# Reading an antibody interface, one round at a time

The surface this antibody covers is made of two helical stretches and a short loop, with small and hydrophobic side chains set among charged ones. It belongs to a putative Se/S carrier protein-like domain-containing protein from Bacillota, and the sequence shown may be a single domain of it.

Target: MRPKKLQCVVTFQTTTEAMTFEKVAKAAGLSGRIIPLPRAIAAGCGLAWKEDPKYRVLLERLINEHNLVYNKIYELVI

Starting antibody Fv: VH: QITLKESGPTLVKPTQTLTLTCTVSGFSLEDQNVHWIRQPPGKALEWLGVILIDNKKKYNAAFMSRLTITKDNSKNQVVLTMNNMDPVDTATYYCARNGDKIPAFAYWGQGTLVTVSS VL: DIQMTQSPSSLSASVGDRVTITCKASQDIYDFLAWYQQKPGKAPKLLIYDADTRQTGVPDRFSGSGYGTDFTFTISSLQPEDIATYFCQQTLEYPLTFGQGTKLEIK

The predicted pose of the binder on its target:
């Protein structure tokens, strides 16, 4: 069983928002990935973006520079 | 195999418009941002701008008034246009992209030297 | 804009020497810093990203360190093929900015 780690989790209202976010993040060279929405979160669509918390500052600047639409950013142990 | 290659004129007269084309292979312009960087002879690299996967552009403010970057995803081409060229714009021009899972320029074109002179 | 100040501007060293180059950012860039090698007539080659992570295929003698505003690039034992100009670059925000470069020569 893989040890759980603190992760940065971006949530979305729609699948389109999630897919757009994924494309932008990958184009910027980030190593995160789409995951199923963690059970602890009752929001939006069933997809989220998982990222190492050290990149949170970069994610926030990316969101601003690309006008990305998202619901909320969490830090969760998953 | 990921490649980028710059092409266009190597000599431009002052006041003329420079048009350079970056032709890419091994990846889709729908999935990767492409940047333009230049380097005057013996000097530091200067970031000119980027065209993003959603066609948004970000330009270095120093060049914004005379710089345009466009792309055609179906032709695998990114086009740099710079108006009103001056001898100080003599430089090697590069296109580049980030690496896969690497937020730094892992892939560069070979560069093309553009000389601006009468 | 984030200004990157690199030192020294040039450096002469012998084969086998330890070489150190520094780079300072005008504001906190965390670890979002890359190092490039550029040989005459060639495009830059990425050596280090995220301040300390070596790109695939880059020899172990190349290393980087730092966080925040002060960064160091080290060649542990200089080889003849390491003659080049080395540049740092912040990768955090647009406009992306580069250090002025350090020209490395062999004595």
């Amino acid at each position: 069983m893989r040890p759980k780690k603190l992760q940065c989790v971006v949530t979305f209202q729609t699948t389109t928002e999630a897919m757009t976010f994924e494309k932008v993040a990958k184009a910027a060279g980030l190593s995160g990935r789409i995951i199923p929405l963690p059970r602890a979160i009752a929001a939006g669509c069933g997809l989220a973006w998982k990222e190492d918390p050290k990149y949170r500052v970069l994610l926030e600047r990316l969101i601003n520079e690309h006008n990305l639409v998202y619901n909320k950013i969490y830090e969760l142990v998953i | 195999q990921i490649t980028l290659k710059e092409s266009g004129p190597t000599l431009v007269k002052p006041t003329q418009t420079l048009t350079l084309t970056c032709t890419v292979s091994g990846f889709s312009l729908e999935d990767q941002n492409v940047h333009w960087i230049r380097q005057p002879p013996g000097k530091a690299l200067e970031w000119l701008g980027v065209i993003l996967i959603d066609n948004k552009k970000k330009y270095n403010a120093a060049f914004m008034s005379r710089l345009t970057i466009t792309k055609d995803n179906s032709k695998n081409q990114v086009v740099l246009t710079m108006n009103n060229m001056d001898p100080v714009d003599t430089a090697t021009y590069y296109c580049a992209r980030n690496g896969d899972k690497i937020p730094a320029f892992a892939y560069w074109g070979q560069g093309t030297l553009v000389t601006v002179s009468s | 804009d984030i200004q990157m100040t690199q030192s020294p501007s040039s450096l002469s060293a012998s084969v086998g020497d330890r070489v150190t180059i520094t780079c300072k950012a005008s504001q906190d860039i965390y670890d979002f810093l890359a190092w490039y090698q550029q040989k005459p007539g060639k495009a830059p080659k990425l050596l280090i990203y995220d301040a300390d992570t070596r790109q695939t295929g880059v020899p172990d003698r190349f290393s980087g360190s730092g966080y925040g505003t002060d960064f160091t690039f080290t060649i542990s034992s200089l080889q003849p093929e390491d003659i080049a100009t080395y540049f740092c670059q912040q990768t955090l925000e647009y406009p992306l900015t580069f250090g002025q470069g350090t020209k490395l020569e062999i004595k």

Residues are numbered sequentially along each chain, not by an antibody numbering scheme. Every structure and every change in binding here is a computed prediction, and none is a measurement. Each round mutates the baseline, the best design so far, and is judged against it.

## Round 1

Q: Heavy-chain I53, in CDR-H2, rests against K23, V24 and A27 on a target helix. What does I53Q do?

A: It is expected to hurt badly, and the baseline stays. The variant cannot be placed reliably, so its contacts are unknown. A polar amide is probably a poor substitute for isoleucine on this largely hydrocarbon patch.

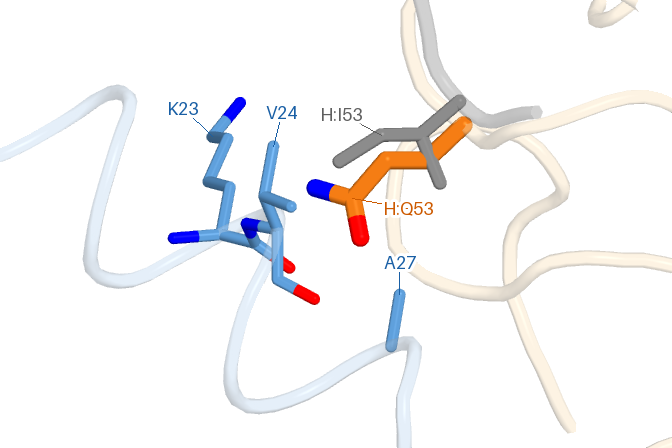
Heavy-chain I53Q laid onto the baseline pose, with the old side chain gray, the new one orange, and target K23, V24 and A27 blue. Throughout, dashed lines are the polar contacts of just the one model drawn; the description keeps to bonds found in a majority of the models.

## Round 2

Q: Next door, heavy-chain L52 leans on target H66. How does L52F fare?

A: The modelled interaction gets much stronger, and L52F enters the baseline. The phenylalanine covers target E65 as well as H66. Heavy-chain D54 gains a hydrogen bond to H66, while heavy-chain K58 stops packing against E65. A broad, flat ring seems to fit this part of the helix better than leucine does.

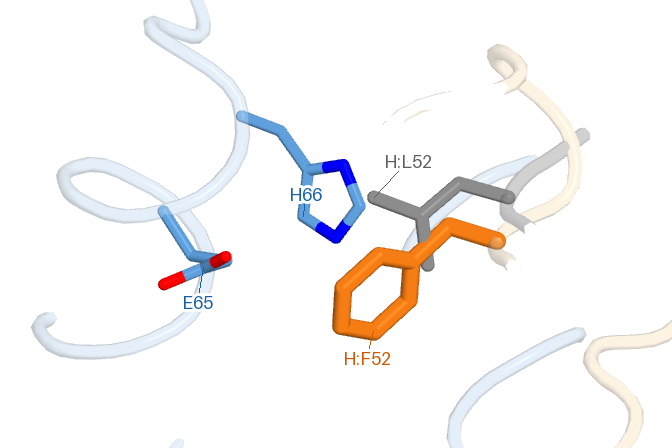
Heavy-chain L52F beside target E65 and H66.

## Round 3

Q: In CDR-H3, heavy-chain N98 hydrogen-bonds to the backbone of target A28. What follows from N98W?

A: The modelled interaction becomes far weaker, so asparagine stays. Tryptophan lies against A28 without the hydrogen bond, and heavy-chain P103 loses contact with target G29. The large ring likely crowds the place where the target helix turns into a loop.

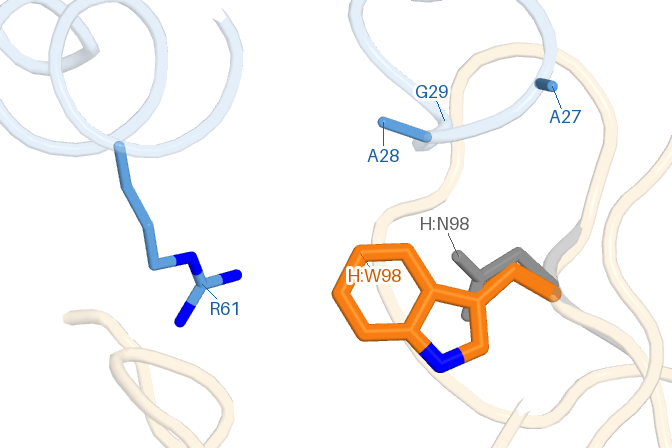
Heavy-chain N98W with target A27, A28, G29 and R61.

## Round 4

Q: Light-chain F32, in CDR-L1, sits against target Y55, V57 and L58. What is the effect of F32W?

A: This mutation is expected to hurt and is dropped. Tryptophan keeps Y55 and L58 but loses V57, and light-chain D50 no longer packs against Y55. The site appears better matched to the smaller ring.

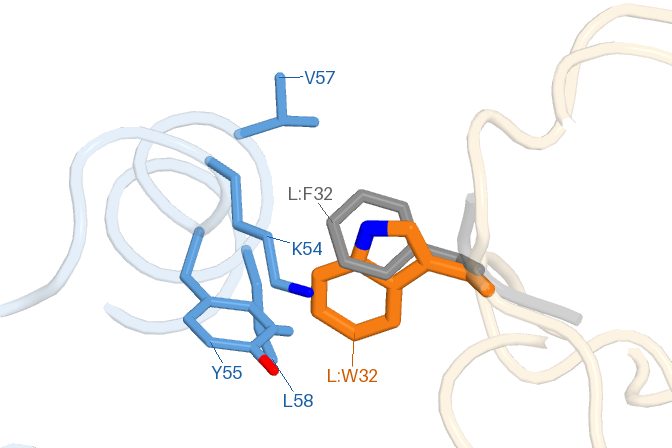
Light-chain F32W among target K54, Y55, V57 and L58.

## Round 5

Q: Heavy-chain D31, in CDR-H1, forms a salt bridge with target K23. What happens with D31G?

A: Predicted binding hardly moves, and the baseline stands. The bridge is gone, and glycine only grazes target A27. The charge pair may be worth little overall, as is common where water competes for both partners.

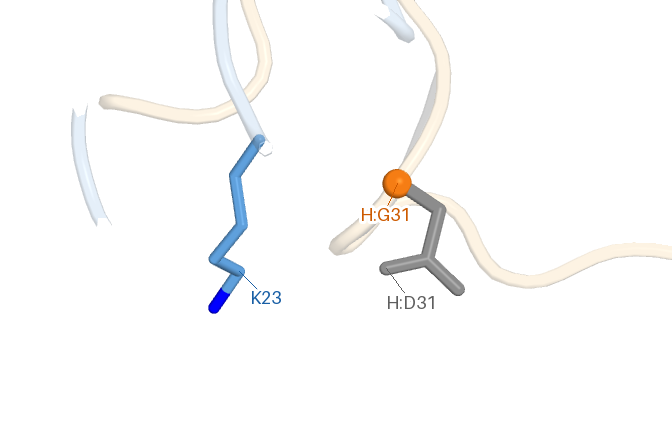
Heavy-chain D31G near target K23.

## Round 6

Q: Heavy-chain F52 covers target E65 and H66, while light-chain L92, in CDR-L3, hydrogen-bonds through its backbone to target R61. How do F52Y and L92S fare together?

A: The modelled interaction gets weaker, and neither is kept. Tyrosine stays against H66 and hydrogen-bonds to E65, serine preserves the backbone bond, and heavy-chain P103 gains contact with target Y55. These contacts do not explain the loss, and neither mutation can be singled out.

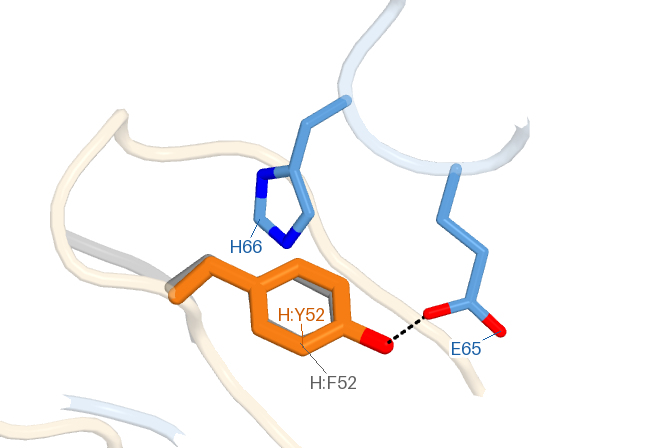
Heavy-chain F52Y beside target E65 and H66.

## Round 7

Q: Heavy-chain N33, in CDR-H1, touches target A27, and heavy-chain N98 bonds to the backbone of target A28. What comes of pairing N33L with N98Y?

A: The pair is expected to hurt greatly and is set aside. No dependable model of the complex emerges. Tyrosine may crowd position 98, as tryptophan seems to, but the leucine could also be responsible.

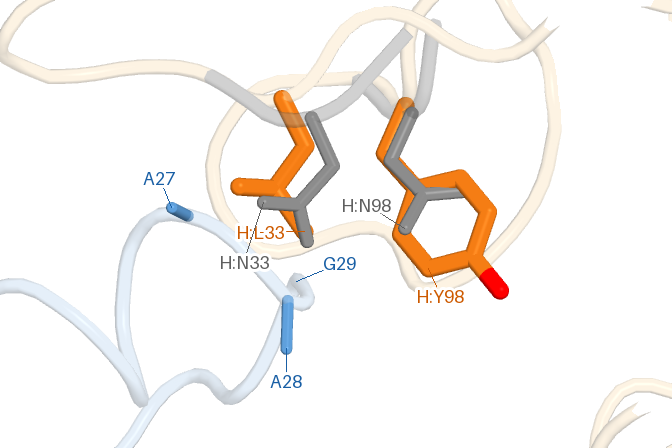
Heavy-chain N98Y and N33L with target A27, A28 and G29.

## Round 8

Q: Heavy-chain K101, in CDR-H3, lies along target S31 and hydrogen-bonds to it through its own backbone. What does K101Y do?

A: It leaves the modelled interaction much weaker, so lysine remains. Tyrosine contacts target K26 and S31, but the backbone bond disappears. Its long, rigid ring may sit awkwardly against the target loop, in which case the lost bond could be a symptom of poor fit.

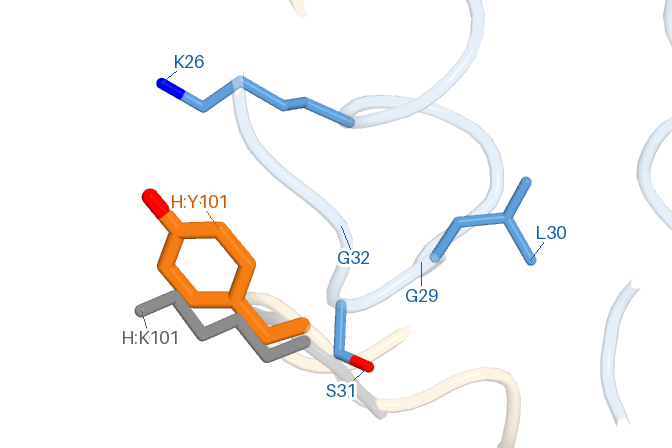
Heavy-chain K101Y with target K26, G29, L30, S31 and G32.

## Round 9

Q: Heavy-chain D54, in CDR-H2, hydrogen-bonds to target H66, and light-chain F32 meets target Y55, V57 and L58. What is the result of D54H with F32Y?

A: Together they are expected to hurt severely, and the baseline is unchanged. The variant's placement is too uncertain to read contacts from. Losing the aspartate's bond or pushing a hydroxyl into a hydrophobic patch could each be costly, and this round cannot separate them.

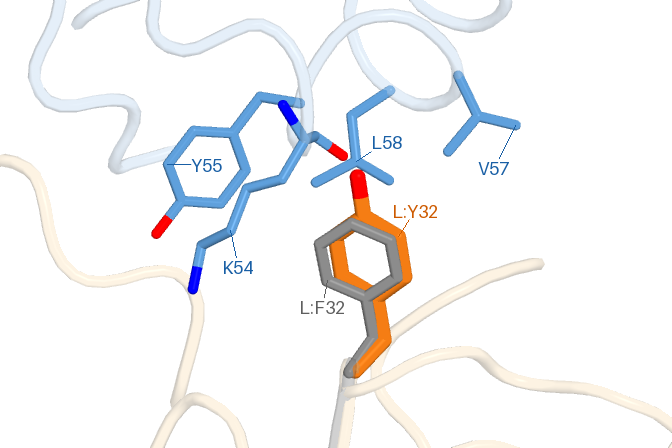
Light-chain F32Y laid onto the baseline pose, with target K54, Y55, V57 and L58.

## Round 10

Q: Heavy-chain I102, in CDR-H3, shares a backbone-to-backbone hydrogen bond with target G29. How does I102N fare?

A: The modelled interaction is about as strong as before, and isoleucine stays. The bond survives, probably because it needs no particular side chain. Nearby, heavy-chain N98 shifts its hydrogen bond from the backbone of target A28 to that of A27, and heavy-chain P103 loses contact with G29.

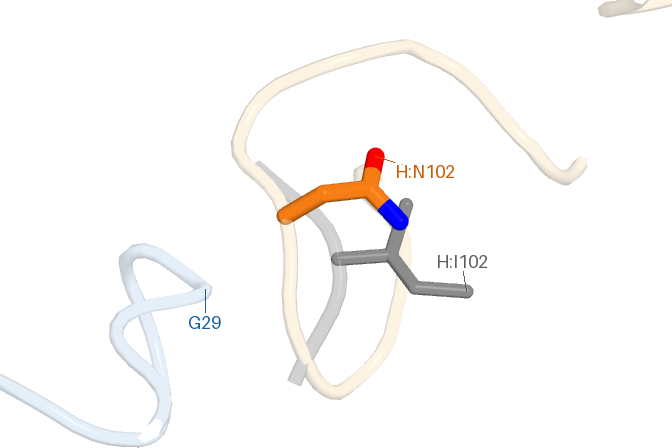
Heavy-chain I102N next to target G29.

## Round 11

Q: Heavy-chain K101 rests on target S31 and bonds to it through its backbone, and the backbone of light-chain L92 bonds to target R61. What do K101H and L92V do together?

A: They are expected to make little difference and are not carried forward. Both backbone bonds persist, and histidine still lies against S31. Each position seems to accept some side-chain variation, although opposing effects could be cancelling.

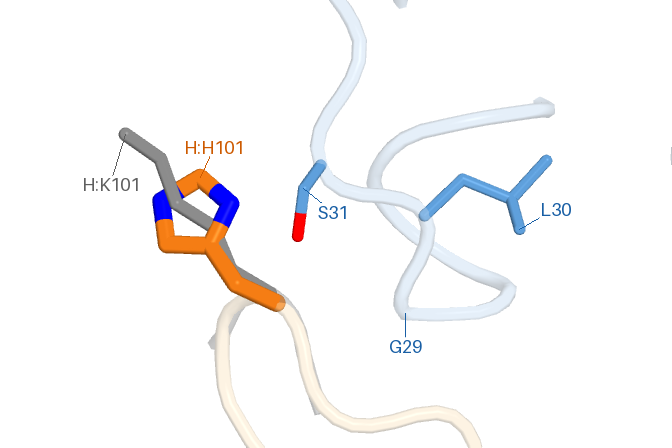
Heavy-chain K101H with target G29, L30 and S31.

## Round 12

Q: Light-chain Y30, in CDR-L1, leans against target V57. What follows from Y30I?

A: Predicted binding stays roughly level, and the baseline holds. Isoleucine only brushes V57, which suggests that the tyrosine ring contributes little there.

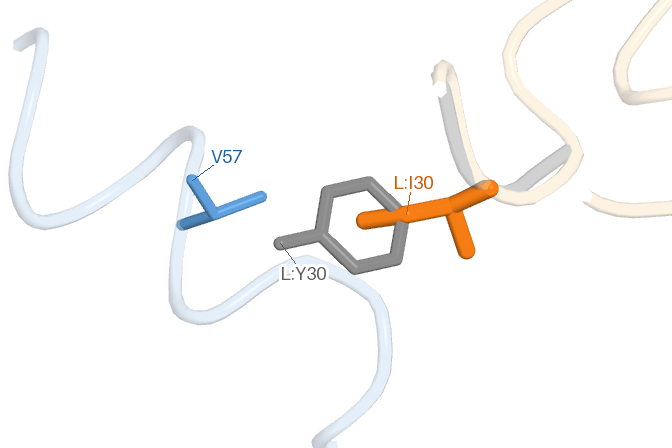
Light-chain Y30I beside target V57.

## Round 13

Q: Heavy-chain N98 bonds to the backbone of target A28, while heavy-chain K101 makes packing and backbone contact with target S31. What happens with N98T plus K101Q?

A: The modelled interaction weakens sharply, and both are discarded. There is no trustworthy structure to inspect. Threonine is small, so if position 98 is the cause, asparagine's reach and bonding geometry may matter as well as size. The glutamine could share the blame.

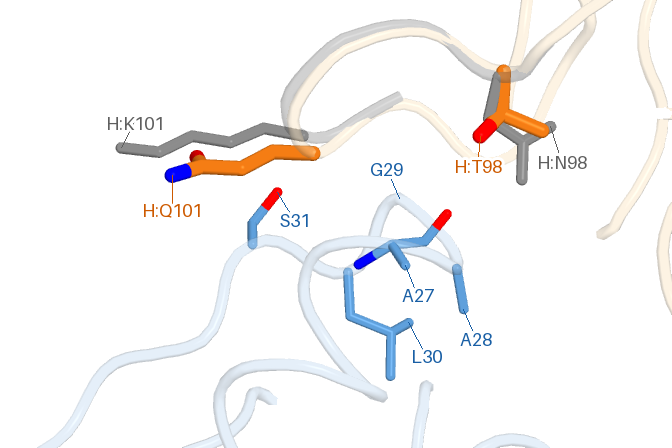
Heavy-chain K101Q and N98T laid onto the baseline pose, with target A27 through S31.

## Round 14

Q: Heavy-chain K56, in CDR-H2, makes only glancing contact with target E65, H66 and N67. What is the effect of K56I?

A: It is expected to help, and K56I joins the baseline. Isoleucine merely skims E65 and H66, so the contacts offer little explanation. One possibility is that a less flexible, uncharged side chain sits more easily at this edge of the interface.

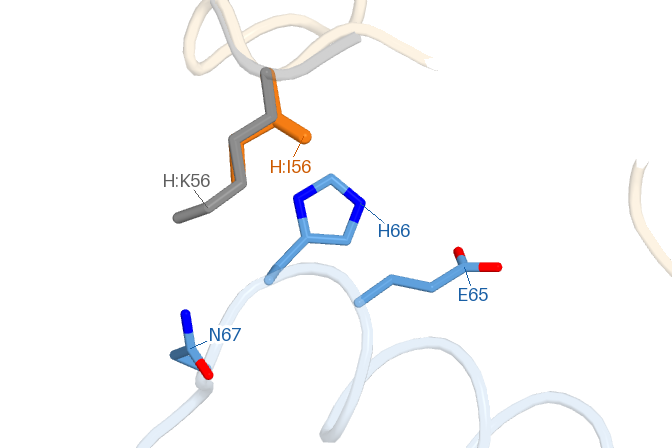
Heavy-chain K56I near target E65, H66 and N67.

## Round 15

Q: In this baseline, light-chain Y30 just reaches target V57, and light-chain D31 forms a salt bridge with target K54. How do Y30R and D31E fare together?

A: The modelled interaction gets stronger, and both are carried forward. Arginine settles against V57, while glutamate lies along K54 without the salt bridge. Heavy-chain N98 and P103 gain packing against target A28 and Y55 respectively, and heavy-chain K101 loses its backbone bond to target S31. Closer packing may outweigh the lost polar contacts, but the credit belongs to the pair.

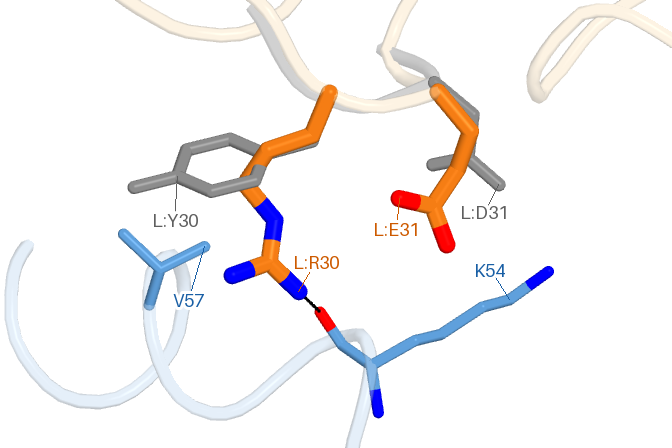
Light-chain Y30R and D31E with target K54 and V57.

## Round 16

Q: Heavy-chain D31 still makes its salt bridge with target K23. What does D31S do?

A: It is expected neither to help nor to hurt appreciably, so aspartate stays. Serine gives up the bridge and only faintly contacts target A27. As with glycine, the result suggests that this charge pair is dispensable.

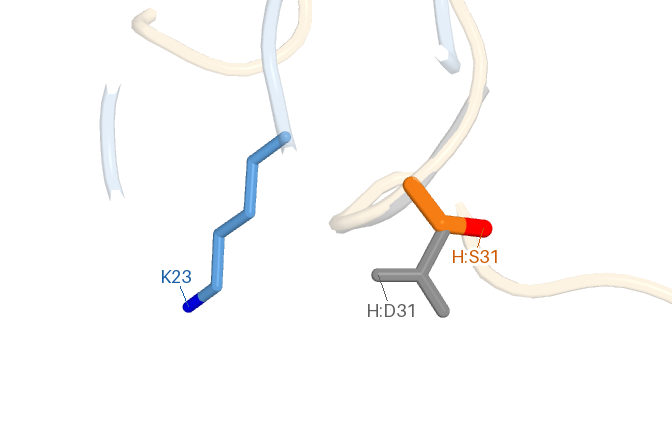
Heavy-chain D31S near target K23.

## The resulting design

The best design in the series is the baseline from round 15, carrying heavy-chain L52F and K56I with light-chain Y30R and D31E. Its modelled interaction is far stronger than that of the start, and its interface is predicted with confidence.

Final antibody Fv: VH: QITLKESGPTLVKPTQTLTLTCTVSGFSLEDQNVHWIRQPPGKALEWLGVIFIDNIKKYNAAFMSRLTITKDNSKNQVVLTMNNMDPVDTATYYCARNGDKIPAFAYWGQGTLVTVSS VL: DIQMTQSPSSLSASVGDRVTITCKASQDIREFLAWYQQKPGKAPKLLIYDADTRQTGVPDRFSGSGYGTDFTFTISSLQPEDIATYFCQQTLEYPLTFGQGTKLEIK

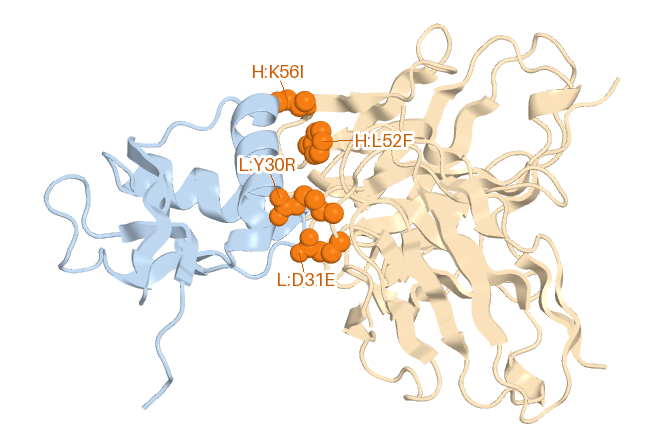
The whole final complex, with the target pale blue, the binder pale orange, and side chains that differ from the start as orange spheres.

## What this target wants from a binder

The predictions favor well-fitted hydrophobic side chains against the helices: heavy-chain I53 on target K23, V24 and A27, heavy-chain F52 on target H66, and light-chain F32 on target Y55, V57 and L58. Where helix meets loop, they favor a compact amide, heavy-chain N98, bonded to the backbone of target A28. Every variant that replaces it fares far worse, though only tryptophan is tested alone.

They also prefer isoleucine to lysine at heavy-chain 56, and the pairing of light-chain R30 and E31 against target V57 and K54. Heavy-chain 31 tolerates small residues, and heavy-chain 102, which bonds through its backbone, accepts asparagine as well as isoleucine. Light-chain D50 and Y94 also contact the target, but their importance is untested.

The predictions argue against glutamine at heavy-chain 53, tryptophan at heavy-chain 98 or light-chain 32, and tyrosine at heavy-chain 101. Turning either interface phenylalanine into tyrosine is suspect too, although that evidence comes only from paired mutations. On this surface, the fit of a side chain appears to matter more to modelled binding than keeping every salt bridge.